The antibody Fv covered a mostly helical patch of Pseudomonas transketolase. One helix ran through the middle of the site, with hydrophobic side chains along its face and a glutamate near each end, while neighboring helices, strands and loops formed the rim.

Target sequence: MVVVSSAALPEILSIGLHAALEGWNEVAHLHVQDMDGLQANWLTAGDGQRTLAAESACEASALLRAVSKRCYLLDLESDGQVRLAWLGSVCGHELRCLQLDPALNRQGSPVTQVEQVVDVARMLVKRILEERFLAV

Starting Fv: VH: QLQLQESGPGLVKPSETLTLTCTVSGGSINVFFNLLVWIRQPPGKGLEWIGHIYDNGKTKYNPSLKSRVTVSVDTSKNQFSLKLNSVAATDTALYYCARYDYDDDDYGYLIWGQGTLVTVSS VL: QSALTQPASVSGSPGQSITISCTGTSSDVSSYYSVSWYQQHPGKAPELMIYKDSTRPSGVSDRFSGSKSGNTASLTISGLQAEDEADYYCSSLTGKGRLVFGGGTKLTVL

Folding the sequences together gives this model.
């Protein structure tokens, strides 16, 4: 599965998430700094023409192409935003959105938010493994 | 006022192990999500990331060096260390320790040590 | 190879403005964290000039400014002075947790 973070979150959370997920083979961390640019590139690459060249020019497709269709995208957002939820449309992955509260970092709770994300990721990995086992 | 100071040998023989220590003063080494970083600069060349260790003990290394590198922390001494095995002349460089710190809005940047020159020579 | 591309050198006369670019590769374009800029005088450790793409730390002259558009960060130095002659490095963490530096830019004041 893939955990997605962006520049909309404080950098300390994204770095803390990367550290917490490092070495966990079932989970990758994707950080998106230029959300608007990535979306504009996606919209332009898909404009009325589906060709191999157009798909190769799409950065979002290139990032997600190697990800199994059975994997979840866990989109980390804040302030009620859904700025990266469109990633679920790029290659057809199921997307779950988790809202974080950056104000809690200033109250000394960045560790608690990272733990919340890890717990959700663990649950989603379990779902993937259970689906693989049942599909046999 | 946070300060970082490298210590270790200035001269190392080829095939031996380079060990450097960074001493942190003016603050605790044990801080949320700080990265404790080693960087080097060969003479007349650019900056090269060697690796770092997270506050949770996990490590990340430059793939070109990964087989030879170990970074470790001693929280009781407020220190972290670099070991680079099987050194060659190409490992001659100015070695920096650094820490990735955060501002009040939780955005990060490096605080650099003073640098220590290591020469690999017979 | 560096994942961040900088020009090898730039030059300007005293009082002019110059800009140093820092461009990410296509393979990591949208996976970098915020960009920081470091100034390095000969024989000295790098010093922070800009972080969070455009934020100037306390004690850094307002002649230094940073910006970022798409895949390219820029450091601008206005009112160029002799003491600005140094090497300049951009830096970022990638989305895979690797710390990267640009190749460095030598600024010459003519």
């Amino acid at each position: 599965m893939v955990v997605v973070s962006s520049a909309a979150l404080p950098e300390i959370l994204s770095i803390g998430l990367h550290a917490a997920l490092e070495g966990w083979n079932e989970v990758a961390h994707l950080h998106v700094q230029d959300m608007d640019g990535l979306q504009a590139n996606w919209l332009t690459a898909g404009d009325g023409q589906r060709t191999l060249a157009a798909e190769s020019a799409c950065e979002a497709s290139a990032l997600l192409r190697a990800v199994s269709k059975r994997c979840y995208l866990l989109d980390l957002e804040s302030d009620g935003q859904v700025r990266l939820a469109w990633l679920g449309s790029v290659c057809g992955h199921e997307l779950r959105c988790l809202q974080l509260d950056p104000a809690l970092n200033r109250q000394g709770s960045p560790v608690t938010q990272v733990e919340q994300v890890v717990d959700v990721a663990r649950m989603l990995v379990k779902r993937i493994l259970e689906e693989r086992f049942l599909a046999v | 006022q946070l300060q970082l100071q490298e210590s270790g040998p200035g001269l190392v023989k080829p095939s031996e192990t380079l060990t450097l220590t960074c001493t942190v003063s003016g603050g605790s080494i044990n801080v949320f999500f700080n990265l404790l970083v080693w960087i080097r600069q060969p003479p007349g060349k650019g900056l090269e990331w060697i690796g770092h260790i997270y506050d949770n003990g996990k490590t990340k290394y430059n793939p070109s060096l990964k087989s030879r590198v170990t970074v470790s922390v001693d929280t009781s001494k407020n220190q972290f260390s670099l070991k680079l095995n099987s050194v060659a002349a190409t490992d001659t460089a100015l070695y920096y320790c650094a820490r990735y710190d955060y501002d009040d809005d939780d955005y990060g940047y490096l605080i650099w040590g003073q640098g220590t020159l290591v020469t690999v020579s017979s | 190879q560096s994942a961040l591309t900088q020009p090898a050198s730039v030059s300007g006369s005293p009082g002019q403005s110059i800009t140093i670019s820092c461009t990410g590769t296509s393979s990591d374009v949208s996976s970098y964290y915020s960009v920081s800029w470091y100034q390095q005088h000969p024989g000295k450790a790098p010093e922070l000039m800009i972080y969070k793409d455009s934020t100037r730390p306390s004690g850094v002259s307002d002649r230094f400014s940073g910006s970022k558009s798409g895949n390219t960060a820029s450091l601008t130095i206005s009112g160029l002075q002799a003491e600005d002659e140094a090497d300049y490095y951009c830096s970022s963490l990638t989305g895979k947790g690797r710390l990267v530096f640009g190749g460095g830019t030598k600024l010459t004041v003519l």

HC and LC mark the binder's heavy and light chains, each numbered sequentially. All structures and effects on binding were computed rather than measured, with each outcome judged from how a predicted interface was rated. The starting Fv served as the first lead.

## Mutant 1: LC V29M

LC V29, in CDR-L1, had no consistent contact with the target. With methionine there, the modelled interaction became much weaker, and no reliable pose emerged. The contacts do not explain this, though valine may have supported the shape of the loop.

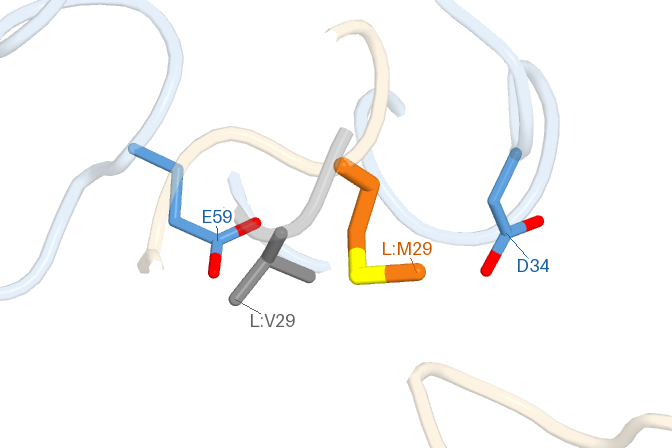
LC V29M overlaid on the earlier pose near target D34 and E59, with the old side chain gray, the new one orange and target residues blue. Throughout, dashed lines are the polar contacts of just the one model drawn; the text goes by what most predictions agree on, which may be fewer bonds.

## Mutant 2: LC G97I

LC G97, in CDR-L3, only grazed target H18. The calculation favored isoleucine, and this mutant became the current lead. The new side chain lay against target I15 and H18, probably covering surface on the central helix that glycine had left open. Elsewhere, HC Y107 reached target P10, while packing was lost between HC K60 and target E22 and between LC Y33 and target I15.

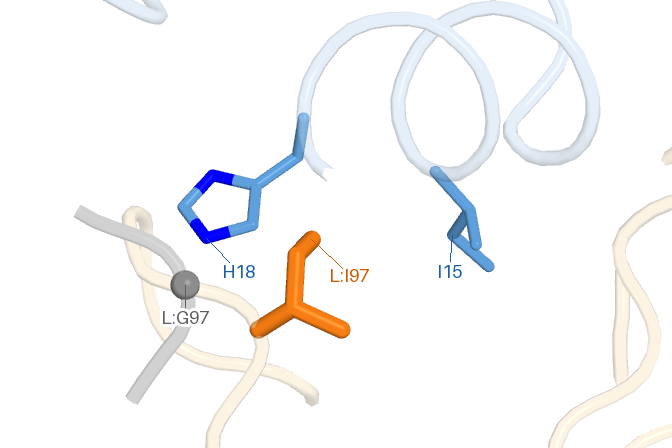
LC G97I with target I15 and H18.

## Mutant 3: LC I97N

Asparagine replaced the isoleucine that rested on target I15 and H18. This was strongly disfavored, and the complex could not be placed with confidence. Asparagine is fairly close in size but polar, suggesting that isoleucine's advantage came from its hydrophobic surface.

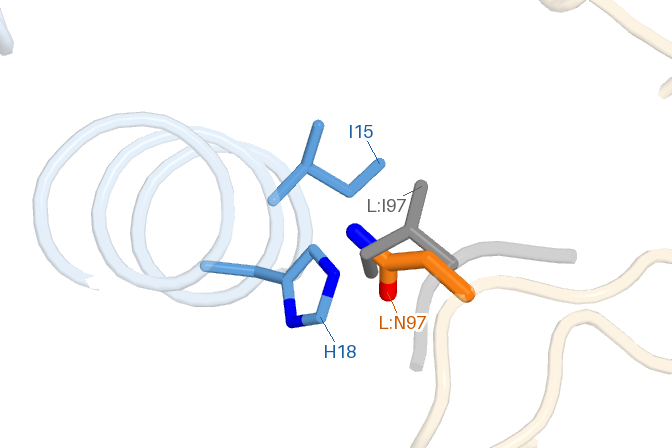
LC I97N beside target I15 and H18.

## Mutant 4: HC F33I

HC F33, in CDR-H1, bridged target I12 and G16 on the central helix and P110, V111 and V114 on another. Isoleucine made the modelled interaction far weaker. No dependable pose remained, perhaps because a shorter, branched side chain could not span both helices.

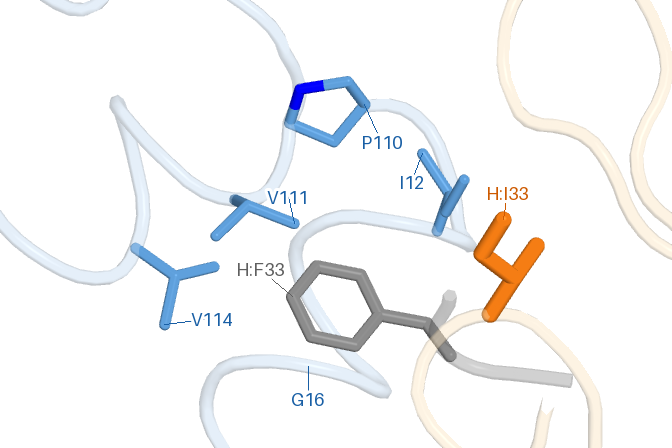
HC F33I overlaid on the earlier pose among target I12, G16, P110, V111 and V114.

## Mutant 5: HC L35H

HC L35, also in CDR-H1, touched target I15. The calculation heavily disfavored histidine and left the binding geometry uncertain. A polar ring probably fitted poorly beside that hydrophobic side chain, although disturbed packing within the Fv was also possible.

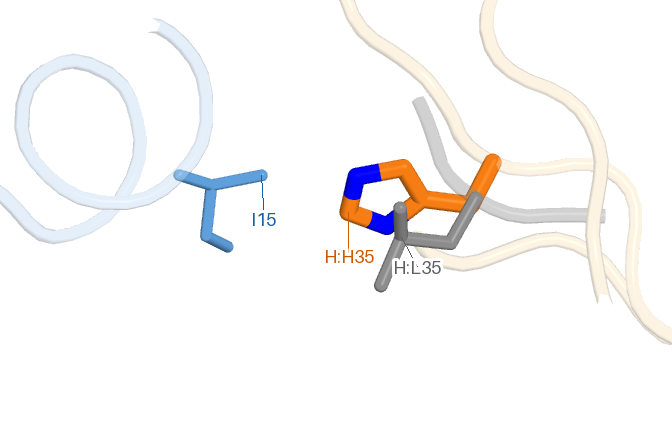
HC L35H next to target I15.

## Mutant 6: HC N56M/K60N

In CDR-H2, HC N56 brushed target A19, and HC K60 formed a salt bridge with target E22. Replacing both weakened the modelled interaction sharply. Neither new residue held a lasting contact, and HC K58 lost its hydrogen bond to the target E22 backbone, although the LC Y32 backbone gained one to target Q33. Losing the charge pair plausibly contributed, but the two substitutions were not separated.

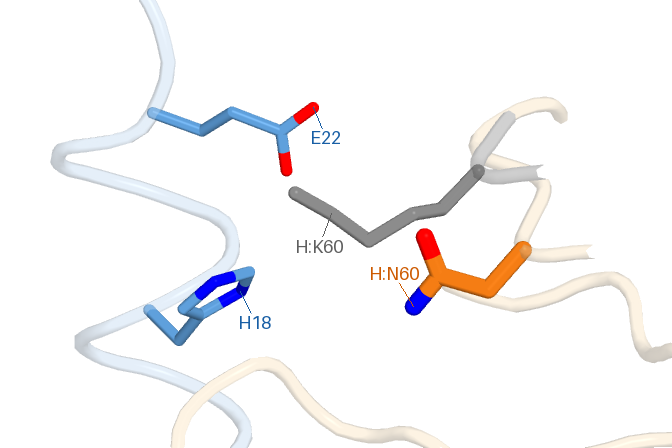
HC K60N with target H18 and E22.

## Mutant 7: HC F32I

The ring of HC F32, in CDR-H1, leaned on target V111. The isoleucine mutant was strongly disfavored and gave no trustworthy pose. Hydrophobicity alone seemed insufficient here, so the ring's reach or flat shape may have mattered.

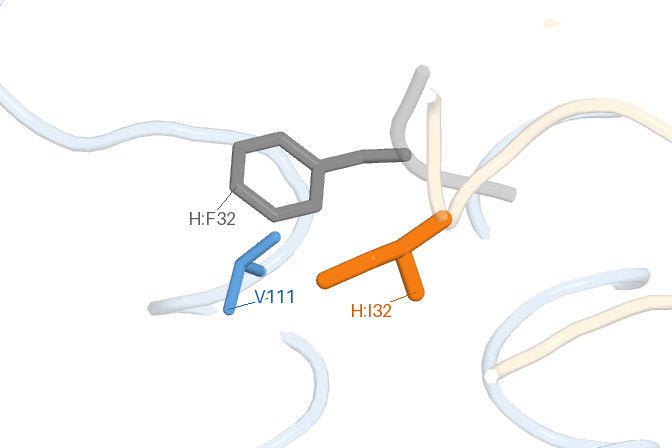
HC F32I overlaid on the earlier pose beside target V111.

## Mutant 8: LC S30V

LC S30, in CDR-L1, made only glancing contact with target H31, V32 and Q33. The modelled interaction grew stronger with valine, which joined LC G97I in the current lead. Valine nestled against target L38 and L63, and HC K60 gained a hydrogen bond to target H18. A small nonpolar side chain likely suited these leucines better than a hydroxyl did.

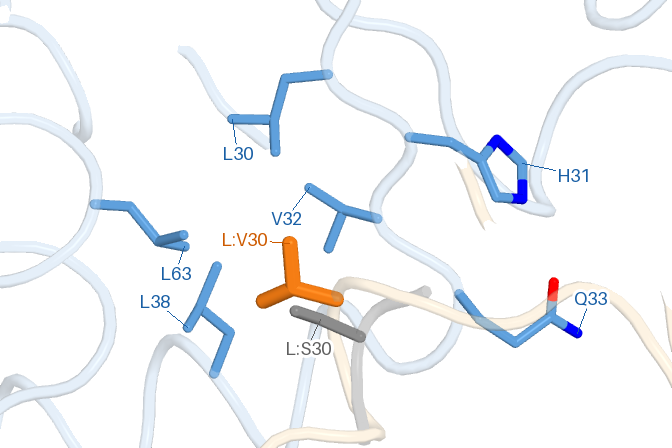
LC S30V with target H31, V32, Q33, L38 and L63.

## Mutant 9: LC Y33F/I97G

LC Y33, in CDR-L1, lay against target E11, S14 and H31, while LC I97 covered target I15 and H18. Together, the substitutions left the modelled interaction much weaker, with no reliable pose. The return to glycine removed a side chain favored earlier, so the loss could not be assigned to the missing tyrosine hydroxyl.

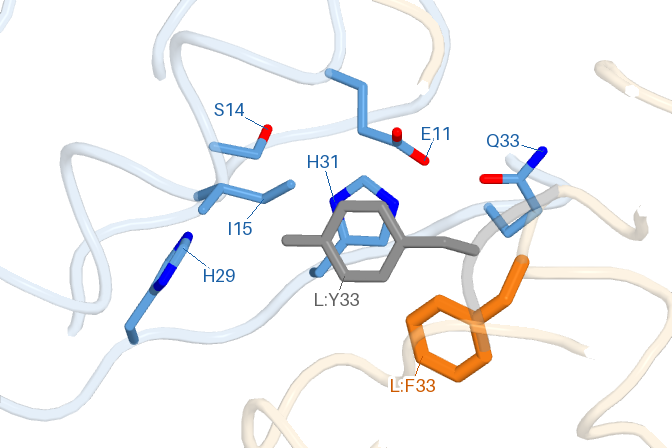
LC Y33F overlaid on the earlier pose near target E11, S14, I15 and H31.

## Mutant 10: HC N56R

In the current lead, HC N56 skimmed target A19 and A20. Arginine was disfavored by a wide margin. It found no stable partner, and hydrogen bonds disappeared between HC K58 and the target E22 backbone and between the LC K96 backbone and target H18. HC D55 and K58 now pressed against target A19. Like methionine earlier, arginine may have been too long for this position.

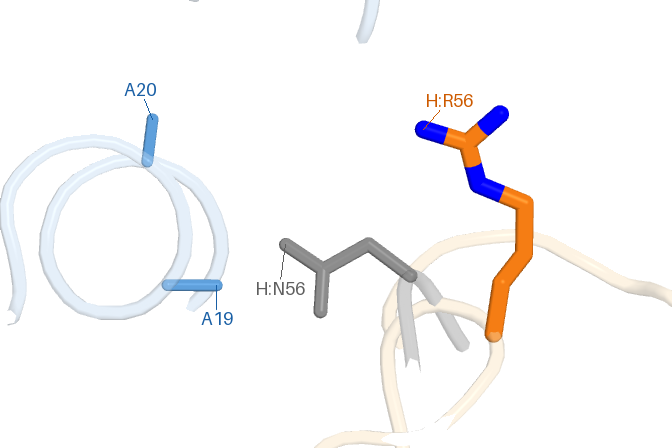
HC N56R near target A19 and A20.

## Mutant 11: HC Y102R/D106E

In CDR-H3, HC Y102 covered target I12 and I15. HC D106 touched target P10 and I12, and its backbone hydrogen-bonded to those of target E11 and I12. The modelled interaction became far weaker, and the pose was unresolved. Placing a charge against the isoleucines may have been costly, but the longer acidic side chain could also have disturbed the loop.

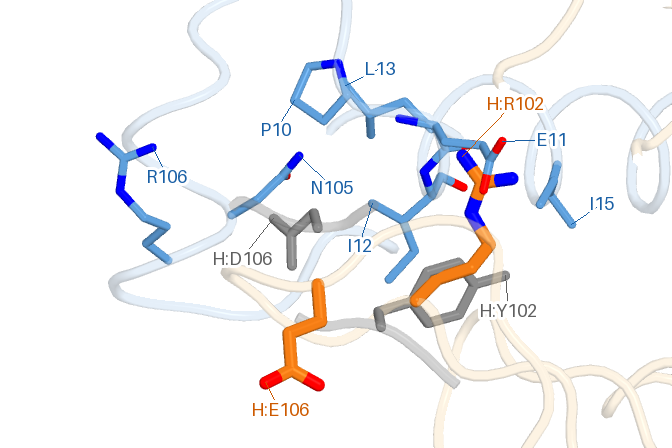
HC Y102R/D106E overlaid on the earlier pose with target P10, E11, I12 and I15.

## Mutant 12: HC F33H

Histidine replaced the phenylalanine seated among target I12, G16, P110, V111 and V114. The calculation strongly disfavored it and produced no convincing pose. A smaller, more polar ring was apparently a poor match for this nonpolar patch.

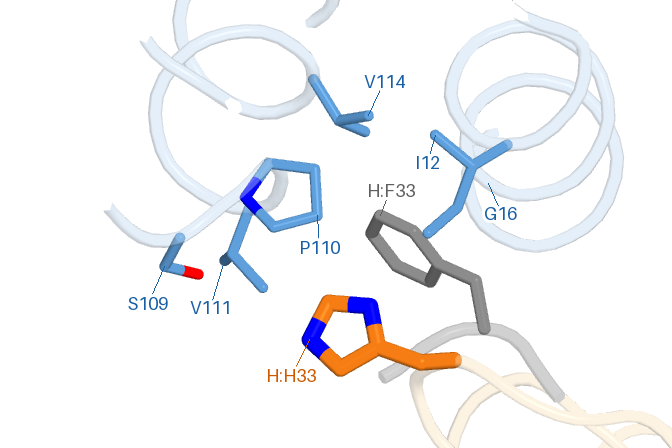
HC F33H overlaid on the earlier pose with target I12, G16, P110, V111 and V114.

## Mutant 13: HC D106G/Y107H

HC D106 contacted target P10 and I12 and made backbone hydrogen bonds with E11 and I12, while HC Y107 rested on target P10 and E11. The pair strengthened the modelled interaction and was carried into the current lead. Glycine kept the backbone bonds, histidine retained the contact with target P10, and LC S26 gained a hydrogen bond to target E59. Removing a negative charge near target E11 may have helped, though neither substitution was tested alone.

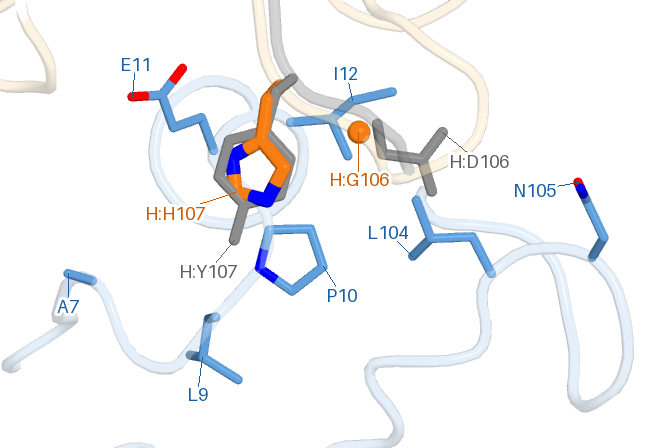
HC D106G/Y107H with target P10, E11 and I12.

## Mutant 14: HC F33L/LC I97L

HC F33 spanned target I12, G16, P110, V111 and V114, and LC I97 met target I15 and H18. With leucine at both positions, the modelled interaction was much weaker. LC L97 preserved its contacts, but HC L33 reached only target I12 and G16. HC N56 and K58 lost hydrogen bonds to the target backbone, while HC Y100 gained contact with target E11. The pattern pointed to the missing ring without ruling out a cost from LC I97L.

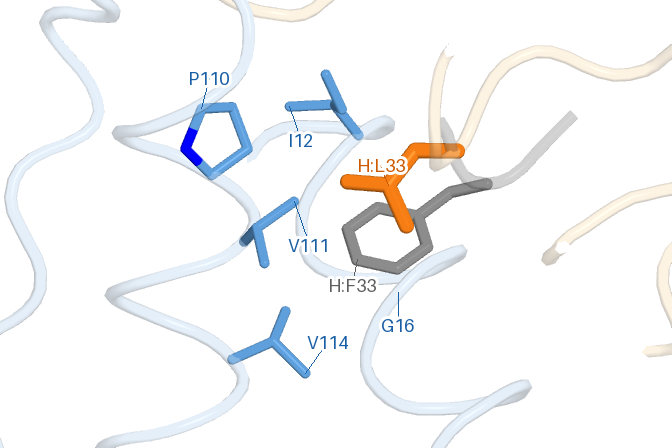
HC F33L among target I12, G16, P110, V111 and V114.

## Mutant 15: HC F33I

This substitution recurred on the updated lead, where HC F33 still bridged the same two helices. Again it was strongly disfavored. This time a pose was available, with isoleucine touching only target I15 and G16 and HC F32 picking up target I12 and P110. CDR-H2 lost hydrogen bonds to the backbone of target A19, A20 and E22, suggesting that the ring also helped seat the neighboring loop.

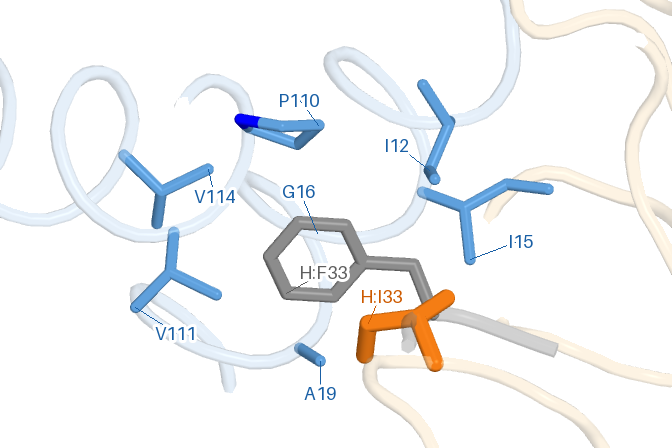
HC F33I with target I12, I15, G16, P110, V111 and V114.

## Mutant 16: HC Y100R/LC Y33F

HC Y100, in CDR-H3, touched target I15, and LC Y33 contacted target E11, S14, I15 and H31. The modelled interaction got weaker, and the current lead stayed. Arginine formed a salt bridge with target E11, while phenylalanine kept only E11 and S14. HC L35 and Y54 gained contact with target I15, but HC K58, HC K60 and LC S26 lost hydrogen bonds. The new charge pair apparently did not offset the rearrangement, and each substitution's share remained unclear.

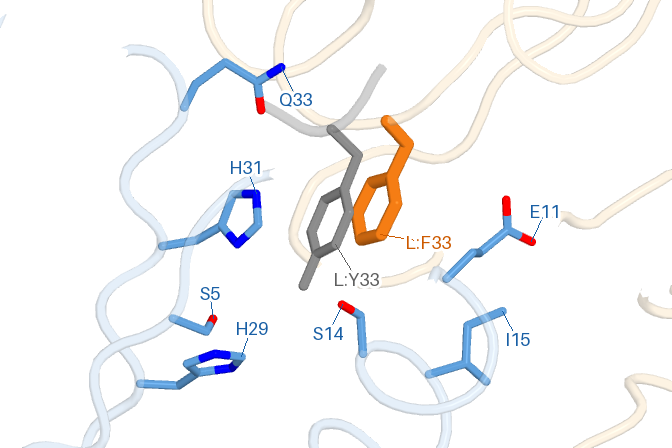
LC Y33F with target E11, S14, I15 and H31.

## Final design and target preferences

Mutant 13 ranked best overall, carrying LC S30V/G97I and HC D106G/Y107H. Its modelled interaction was far stronger than that of the starting Fv.

Final Fv: VH: QLQLQESGPGLVKPSETLTLTCTVSGGSINVFFNLLVWIRQPPGKGLEWIGHIYDNGKTKYNPSLKSRVTVSVDTSKNQFSLKLNSVAATDTALYYCARYDYDDDGHGYLIWGQGTLVTVSS VL: QSALTQPASVSGSPGQSITISCTGTSSDVVSYYSVSWYQQHPGKAPELMIYKDSTRPSGVSDRFSGSKSGNTASLTISGLQAEDEADYYCSSLTGKIRLVFGGGTKLTVL

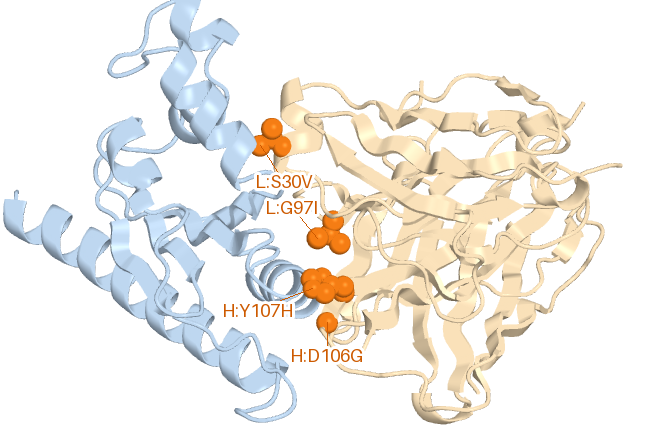
The whole final complex, with the target pale blue, the binder pale orange and side chains that differ from the start as orange spheres.

The predictions favored hydrophobic coverage of the target's central helix. The clearest preference was for phenylalanine at HC 33, reaching from target I12 and G16 across to P110, V111 and V114, with HC F32 alongside. Target I15 was surrounded by HC Y100 and Y102 and LC Y33, L93 and I97. Nonpolar side chains were preferred at HC 35 and LC 97, and valine was favored over serine at LC 30, near target L38.

Polar contacts held both ends of that helix in the best model. The CDR-H3 backbone and LC S34 bonded to target E11, with glycine and histidine favored as a pair at HC 106 and 107. At the far end, compact HC N56 and the lysines HC K58 and K60 engaged target H18, E22 and the exposed backbone.

The calculations argued against smaller replacements for the CDR-H1 phenylalanines, polar or charged substitutions beside target I15, and long side chains at HC 56. They also disfavored methionine at LC 29, even though the original valine had no steady contact with the target.